Nanobody substitutions at the interface with an XRE family transcriptional regulator

Target, an XRE family transcriptional regulator from Mycobacteriaceae: MTTTHAPTHAPADFAPIHPGEILLTEFLEPLGITQYRIAKAIGVPARRINEIVHGKRAITADTALRLSRALGLSDMFWVNMQAQYDADIARDHLAARLDAINNMVPINSGD

Starting nanobody (VHH): DVQLQASGGGSVQAGGSLRLSCVASQNILSNALSGWYRQVPGSQRERVALIFGDEIVYAGSVEGRFTISRDNAKNSIYLQMNNLKPEDSAVYYCRAIDNGIYWGQGTQVTVSS

Here is the predicted structure of the unmutated complex.
């Protein structure tokens, strides 16, 4: 199926998108770069790239810097993408527990 | 549910300019991986430009001619297209990725020689 319209939201579609999926679908595939080639270019095991693109491994700061250099991006591109993903996952898991935390800095914004 | 609405397409002669706009129904674009794609009938949709935070990536075929920008106050991204060529003719789509993938409906760009 070619993606031609805004996707219908199923329960799985509400899950945060792993940065590895972005790496695969928005960079490697469009640029014709195989997982092996990017792994070799940045000096990491091909299995690491494979696990990242399948969402089984986080992009650590070390790997993030290497990927950014290889793809012509600022050093913070993959660092920020992973941090946002981690925060989104944590927010989904913590929802009510976060709501229960009282603000210790009482800047009154009206409630 | 997030809605993206793209506009600004039209017909122009080669060498001309157009500015595309994409407005989000919710304030998501400051944190999203957003961008523009284009599709010619019978071909796969291809990436034109991406923006994430302060990071911008262009397809090689449009670099130096197209400029993506974001206005968070208006929940919008834009594509300024200069020095248009007939090969730029396509349906242009905006897209945003945060905790889902959202596509706008297309806007047609036609460049005549």
């Amino acid at each position: 199926m070619t993606t031609t319209h805004a996707p219908t939201h199923a329960p799985a579609d509400f899950a945060p998108i792993h940065p590895g999926e972005i790496l695969l679908t928005e960079f490697l595939e469009p640029l014709g770069i195989t997982q092996y080639r990017i792994a070799k270019a940045i000096g990491v095991p091909a299995r690491r790239i494979n696990e990242i693109v399948h969402g089984k491994r986080a992009i650590t700061a070390d790997t993030a810097l290497r990927l950014s250099r290889a793809l012509g991006l600022s050093d913070m591109f993959w660092v920020n993408m992973q941090a946002q993903y981690d925060a989104d996952i944590a927010r989904d898991h913590l929802a009510a527990r976060l709501d229960a935390i009282n603000n210790m800095v009482p800047i009154n914004s009206g409630d | 549910d997030v809605q993206l609405q793209a506009s600004g397409g039209g017909s122009v002669q080669a060498g001309g300019s157009l500015r595309l706009s994409c407005v989000a129904s919710q304030n998501i674009l400051s944190n999203a991986l957003s961008g523009w794609y284009r599709q010619v009938p019978g071909s796969q949709r291809e990436r034109v430009a991406l923006i994430f935070g302060d990071e911008i990536v262009y397809a090689g075929s449009v670099e130096g001619r197209f400029t993506i920008s974001r206005d968070n106050a208006k929940n919008s991204i834009y594509l300024q297209m200069n020095n248009l060529k007939p090969e730029d003719s396509a349906v242009y789509y905006c897209r945003a990725i945060d905790n889902g993938i959202y596509w706008g409906q297309g806007t047609q760009v036609t460049v005549s020689s």

The target site combined helices and loops, with hydrophobic residues (including Ile17, Ile22, Phe27, Leu73, Phe77 and Met81), polar Ser74, Asn80 and Gln84, and acidic Glu26 and Asp88. All structures were modeled, and every binding outcome was predicted from them rather than measured. Numbering is sequential along each chain, and residues below belong to the binder unless marked as the target's.

Trial 1. Y102E was made in CDR3 of the starting nanobody, which had no reliable pose. Modeling suggested essentially unchanged binding, and the start remained the parent sequence, the best design so far. The variant also lacked a defined pose.

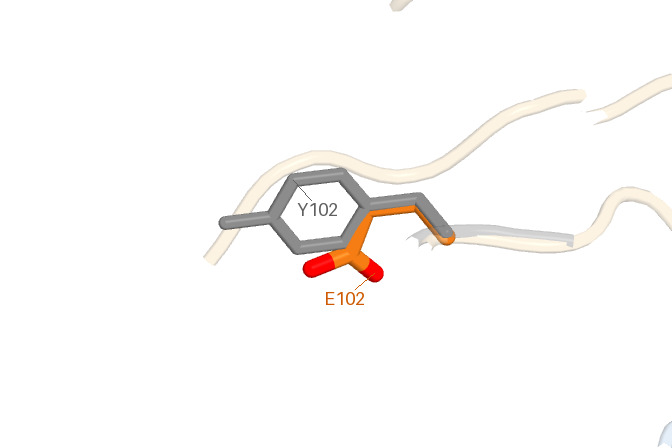
Y102E, with the parent laid onto the new pose (old side chain gray, new orange; target residues, blue in close-ups, are too distant to appear). In every panel, a dashed line is a polar contact in that particular model; the text goes by what most predictions agree on, which may be fewer bonds.

Trial 2. N31R+I97L+G100S was examined in CDR1 and CDR3, again with no established contacts. Predicted binding was about the same, and the parent sequence stayed. The placement remained too uncertain to interpret.

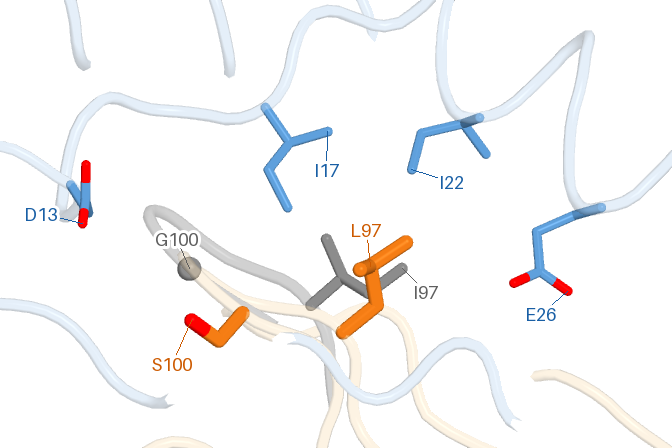
I97L and G100S with target Asp13, Ile17, Ile22 and Glu26.

Trial 3. D98Y replaced a CDR3 aspartate with no assignable partner. The predicted consequence was stronger binding, and the substitution was carried forward. In a now defined pose, Tyr98 packed against target Pro16 and Asp88, hydrogen-bonded to the latter and made a backbone-to-backbone hydrogen bond with target Ile17. The ring probably added packing while removing a negative charge near target Asp88.

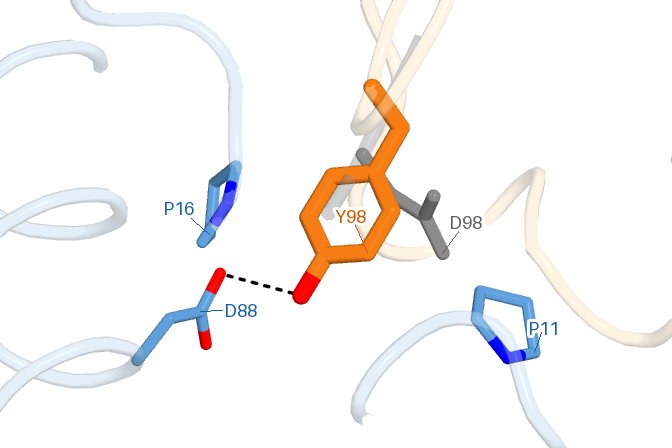
D98Y with target Pro11, Pro16 and Asp88.

Trial 4. F52L+N99G+G100P replaced Phe52 in CDR2, which lay against target Asn80, Met81 and Gln84; Asn99, against target Phe14; and Gly100, which grazed target Ile17. The computed outcome was strongly negative for binding relative to the parent sequence. No reliable pose remained, perhaps through loss of the ring or an altered CDR3 backbone.

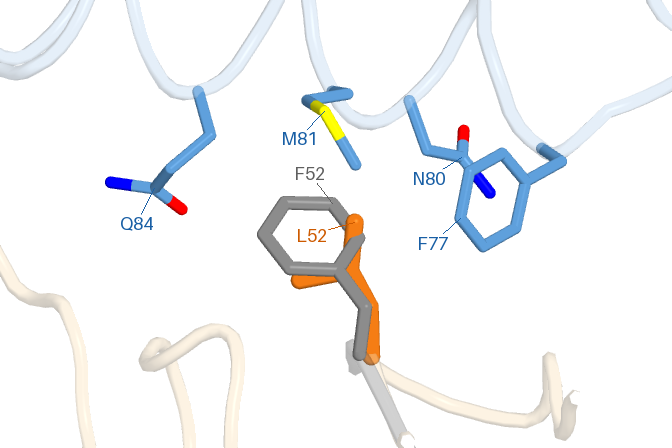
F52L with target Phe77, Asn80, Met81 and Gln84.

Trial 5. L33T+E55D+Y98T altered all three CDRs. Leu33 had packed against target Phe77 and Met81, Glu55 had hydrogen-bonded to target Ser74 and Asn80, and Tyr98 had engaged target Pro16, Ile17 and Asp88. The modeled complex suggested looser binding. The pose shifted, and although Asp55 bonded to target Ser74, both threonines made only marginal contact, possibly being too small.

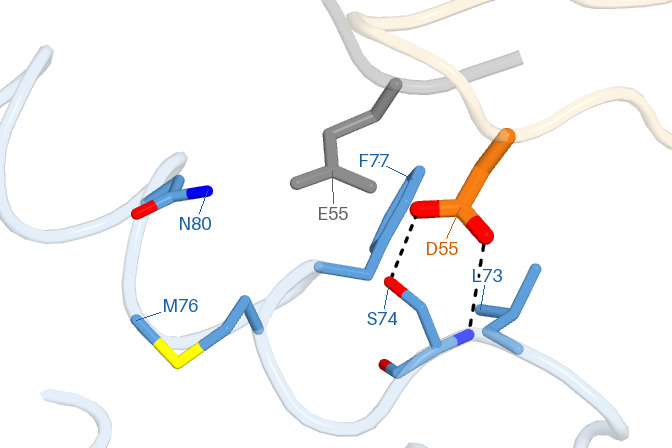
E55D with target Leu73, Ser74, Met76, Phe77 and Asn80.

Trial 6. F52Y was examined alone, adding a hydroxyl to the ring that contacted target Asn80, Met81 and Gln84. Predicted binding was diminished. Tyr52 lost target Gln84, while Leu33 and Val57 left target Phe77, suggesting that the binder moved to accommodate the hydroxyl at a cost in packing.

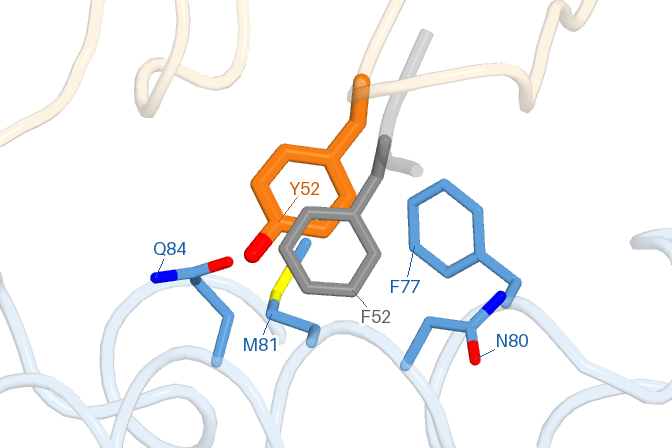
F52Y with target Phe77, Asn80, Met81 and Gln84.

Trial 7. F52Y+E55D+I101D changed the same ring, the glutamate bonded to target Ser74 and Asn80, and a CDR3 isoleucine that skimmed target Ile17. The predicted result was much stronger binding, and this became the parent sequence. Tyr52 added packing against target Phe77 and a hydrogen bond to the target Met81 backbone. Asp55 bonded to both side chain and backbone of target Ser74, and Asp101 packed against target Ile17. A shift brought Leu33 onto target Ile22, and Tyr37 and Leu50 onto target Glu26. F52Y and E55D had each appeared in a losing variant, so the substitutions may have cooperated.

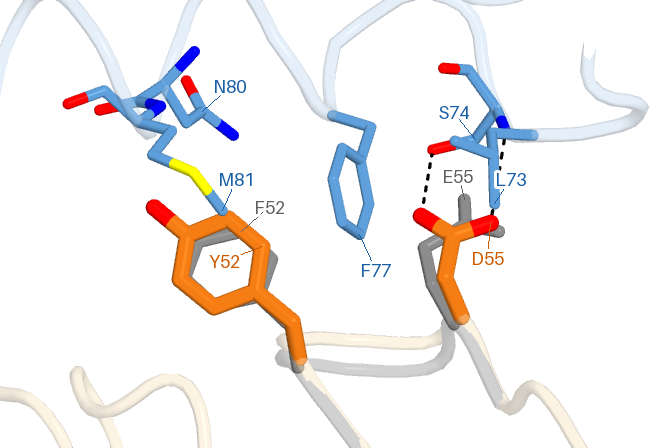
E55D and F52Y with target Leu73, Ser74, Phe77, Asn80 and Met81, the parent laid onto the new pose.

Trial 8. Y52F+R95Q+D101S removed the hydroxyl near target Met81, the CDR3 arginine salt-bridged to target Glu26, and the aspartate against target Ile17. The computed effect on binding was strongly unfavorable. Phe52 kept its packing without the hydrogen bond, while Gln95 and Ser101 scarcely reached their partners. The lost polar interactions were plausible causes, though neither was isolated.

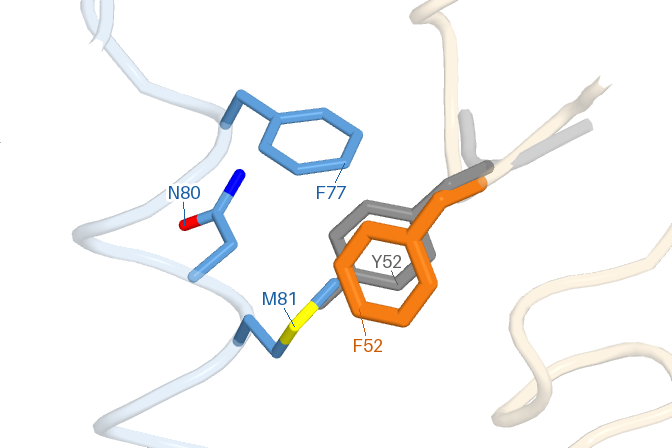
Y52F with target Phe77, Asn80 and Met81.

Trial 9. D55E lengthened the CDR2 acid doubly bonded to target Ser74. The model suggested much looser binding. Of those bonds, Glu55 kept only the one to the backbone, and Tyr52 lost its bond to target Met81. The extra methylene apparently displaced CDR2 from a position that satisfied both residues.

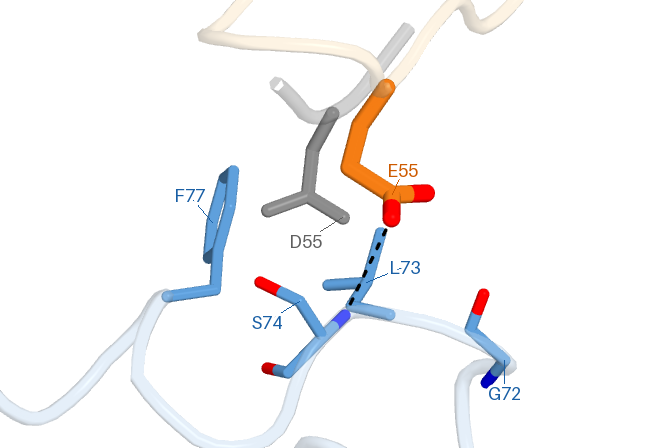
D55E with target Gly72, Leu73, Ser74 and Phe77.

Trial 10. L50N+Y52L+D101V was examined at residues that contacted target Glu26, the target Phe77/Asn80/Met81 patch and target Ile17, respectively. Predicted binding was greatly diminished. The variant could not be placed reliably, as in the earlier trial with Leu52, although all three substitutions might have contributed.

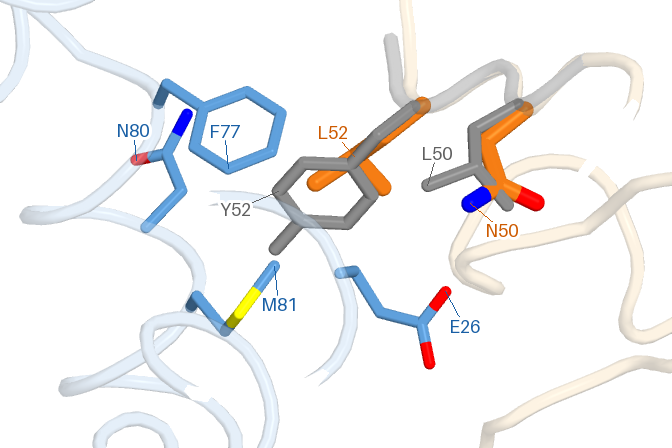
Y52L and L50N with target Glu26, Phe77, Asn80 and Met81, the variant laid onto the parent's pose.

Trial 11. Y98A truncated the CDR3 tyrosine, which by now rested against target Gln84. The predicted consequence was roughly preserved binding, and the parent sequence stayed. Ala98 only brushed target Asp88, suggesting that the ring mattered little in this pose.

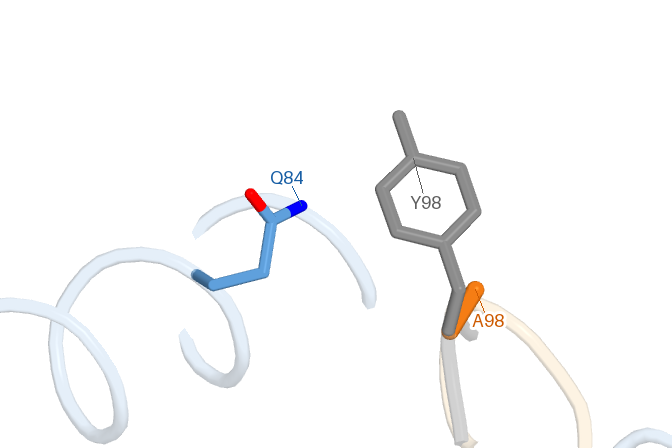
Y98A with target Gln84.

Trial 12. L50M+D101R+Y102L replaced residues lying against target Glu26, Ile17 and Phe14, respectively. The computed outcome was strongly negative for binding. Arg101 gained a salt bridge to target Glu21 and a hydrogen bond to target Thr25, but Met50 moved to target Phe27 and Leu102 had no lasting partner. Leu33, Tyr37 and Tyr52 also lost packing, and these losses probably outweighed the new bonds.

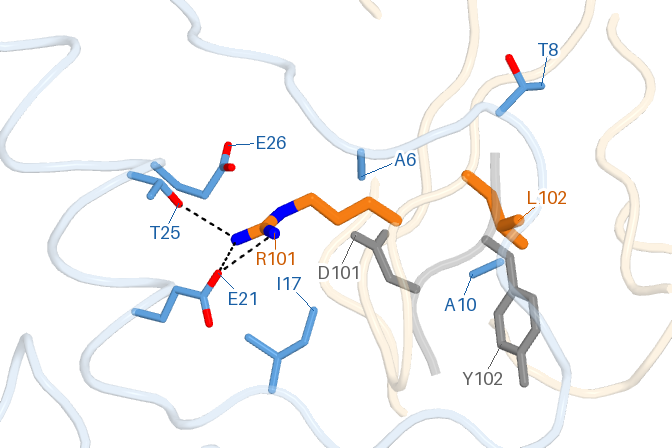
D101R and Y102L with target Ala6, Thr8, Ala10, Ile17, Glu21, Thr25 and Glu26.

Trial 13. L50V shortened the CDR2 leucine resting on target Glu26. The modeled complex suggested far looser binding. Val50 made no persistent contact, and Leu33 lost target Ile22. Hydrophobicity alone seemed insufficient without the reach of leucine.

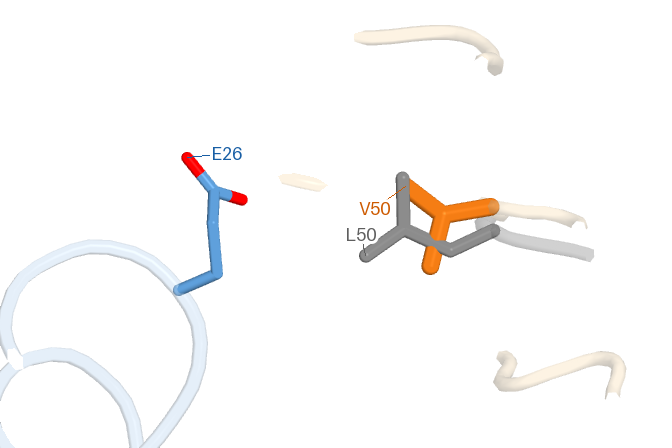
L50V with target Glu26.

Trial 14. G53Y+Y98L+N99G was examined next. Gly53 in CDR2 had no stable partner, Tyr98 contacted target Gln84, and Asn99 contacted target Asp88. Predicted binding was enhanced, and all three substitutions entered the parent sequence. Tyr53 reached target Asn80, Leu98 still packed against target Gln84, and Gly99 kept a backbone hydrogen bond to target Asp88. The added ring was a plausible contributor but was not tested alone.

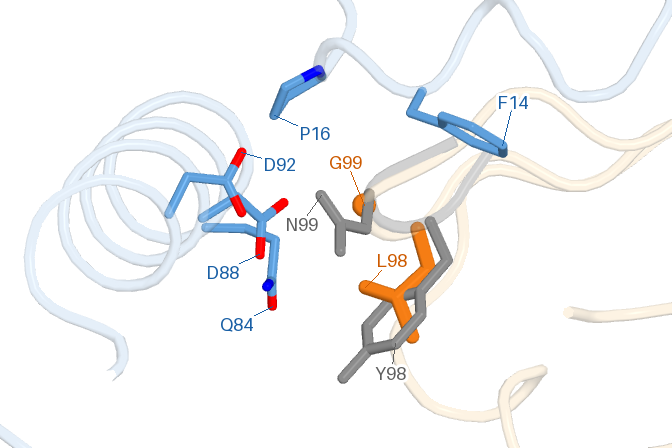
N99G and Y98L with target Phe14, Pro16, Gln84, Asp88 and Asp92.

Trial 15. D55I put a hydrophobic side chain in place of the acid bonded to target Ser74. The predicted result was weaker binding. The binder adopted a different pose, with Ile55 against target Phe77, Asn80 and Met81, consistent with the lost hydrogen bonds having positioned CDR2.

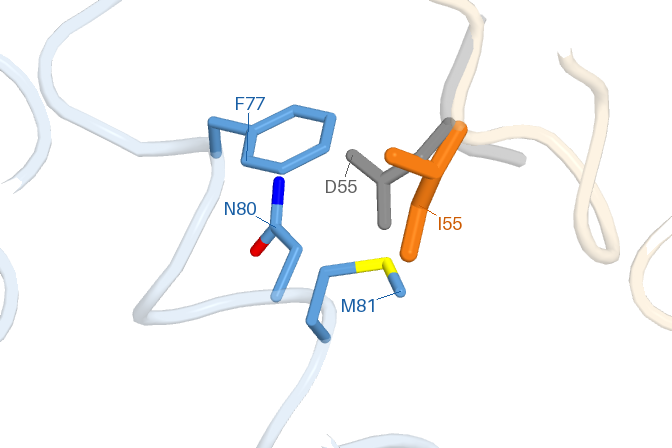
D55I with target Phe77, Asn80 and Met81, the parent laid onto the new pose.

Trial 16. L50R+Y53R+V57S changed CDR2 residues packed against target Glu26, Asn80 and Phe27, respectively. The computed effect on binding was strongly negative. Arg53 retained target Asn80, but Arg50 moved to target Phe27, Ser57 disengaged and Asp55 lost packing against target Ser74. A new salt bridge from framework Arg47 to target Glu26 apparently could not compensate.

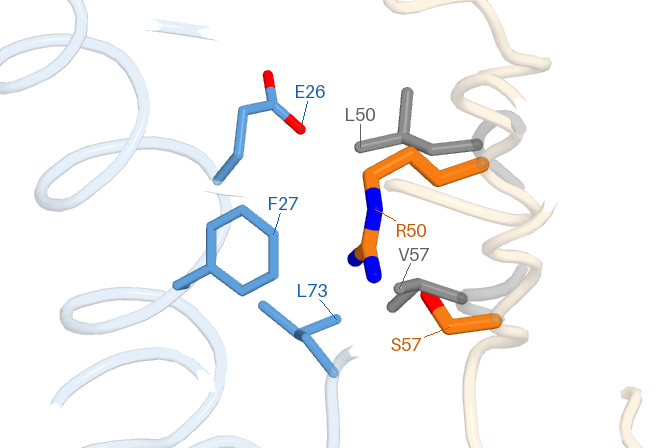
L50R and V57S with target Glu26, Phe27 and Leu73.

Trial 17. N31Q+L50N+L98G replaced Asn31, which grazed target Gln84, and the leucines against target Glu26 and Gln84. Modeling suggested much looser binding. The Gln31 backbone bonded to target Gln84, but Asn50 and Gly98 made only slight contact. Since position 98 had tolerated alanine, losing Leu50 was the likelier cause.

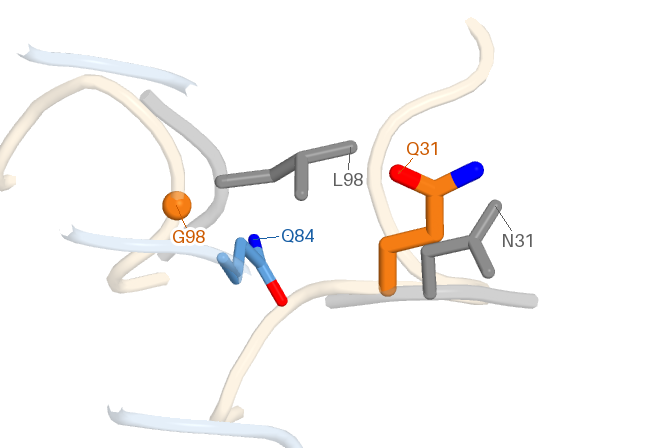
L98G and N31Q with target Gln84.

Trial 18. Y52D+I97V+D101I was examined at the tyrosine covering target Phe77, Asn80 and Met81 and at two CDR3 residues against target Ile17. Predicted binding was sharply diminished. No dependable pose emerged, possibly because a short acid suited the partly hydrophobic patch poorly, though the substitutions were not separated.

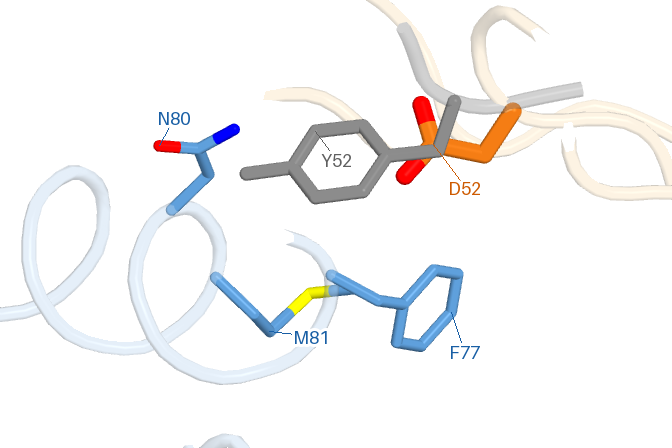
Y52D with target Phe77, Asn80 and Met81.

Trial 19. L33V+Y52F+L98N replaced the leucines against target Ile22 and Gln84 and the tyrosine bonded to target Met81. The predicted consequence was much weaker binding. Val33 moved to target Met81, Phe52 lacked the hydrogen bond, and Asn98 only skimmed the target. Loss of the hydroxyl, shared with trial 8, may have contributed.

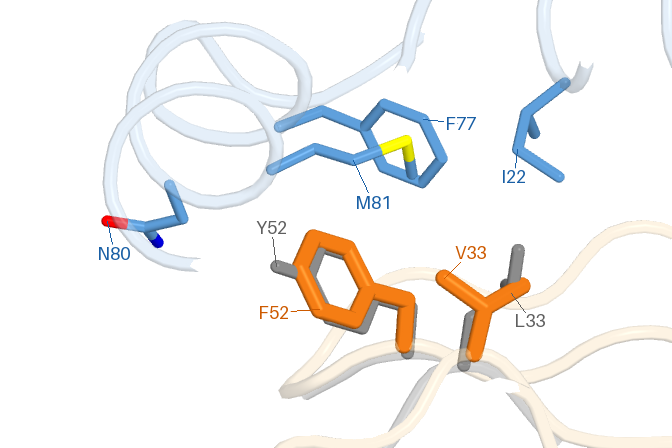
Y52F and L33V with target Ile22, Phe77, Asn80 and Met81.

The best design came from trial 14 and carried F52Y+G53Y+E55D+D98L+N99G+I101D relative to the start. It had a confidently modeled interface and far better predicted binding.

Final sequence: DVQLQASGGGSVQAGGSLRLSCVASQNILSNALSGWYRQVPGSQRERVALIYYDDIVYAGSVEGRFTISRDNAKNSIYLQMNNLKPEDSAVYYCRAILGGDYWGQGTQVTVSS

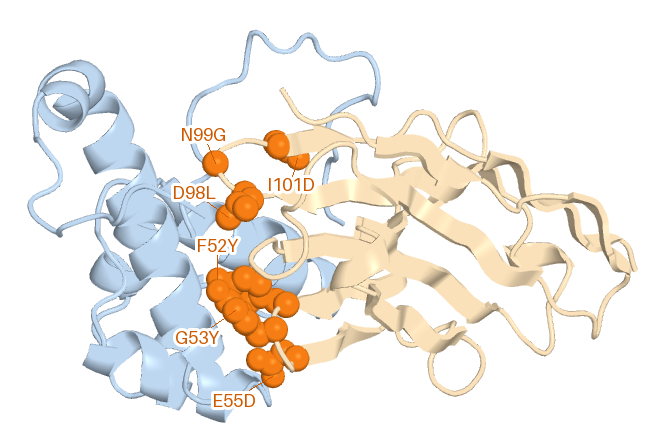
The final complex, with the target pale blue, the binder pale orange and side chains that differ from the start as orange spheres.

The predictions favored a closely fitted CDR2. Single substitutions supported Leu50, long enough to reach target Glu26, and Asp55, a short hydrogen-bond acceptor for target Ser74. Tyr52 suited target Phe77, Asn80 and Met81, but was favored only alongside Asp55 and Asp101. In the final model, Tyr37, Arg47 and the positive Arg95 also engaged target Glu26; aliphatic Leu33, Val57 and Ile97 met target Ile22, Phe27 and Ile17, respectively; and Tyr53 covered target Asn80. Position 98 accepted tyrosine, alanine or leucine once the interface had formed.

The predictions argued against shortening Leu50, lengthening Asp55 or making it hydrophobic, and keeping the original acid at position 98. Polar residues at position 50 and nonaromatic residues at position 52 also fared badly, although they were tested only in combinations. New salt bridges did not rescue variants that gave up established packing.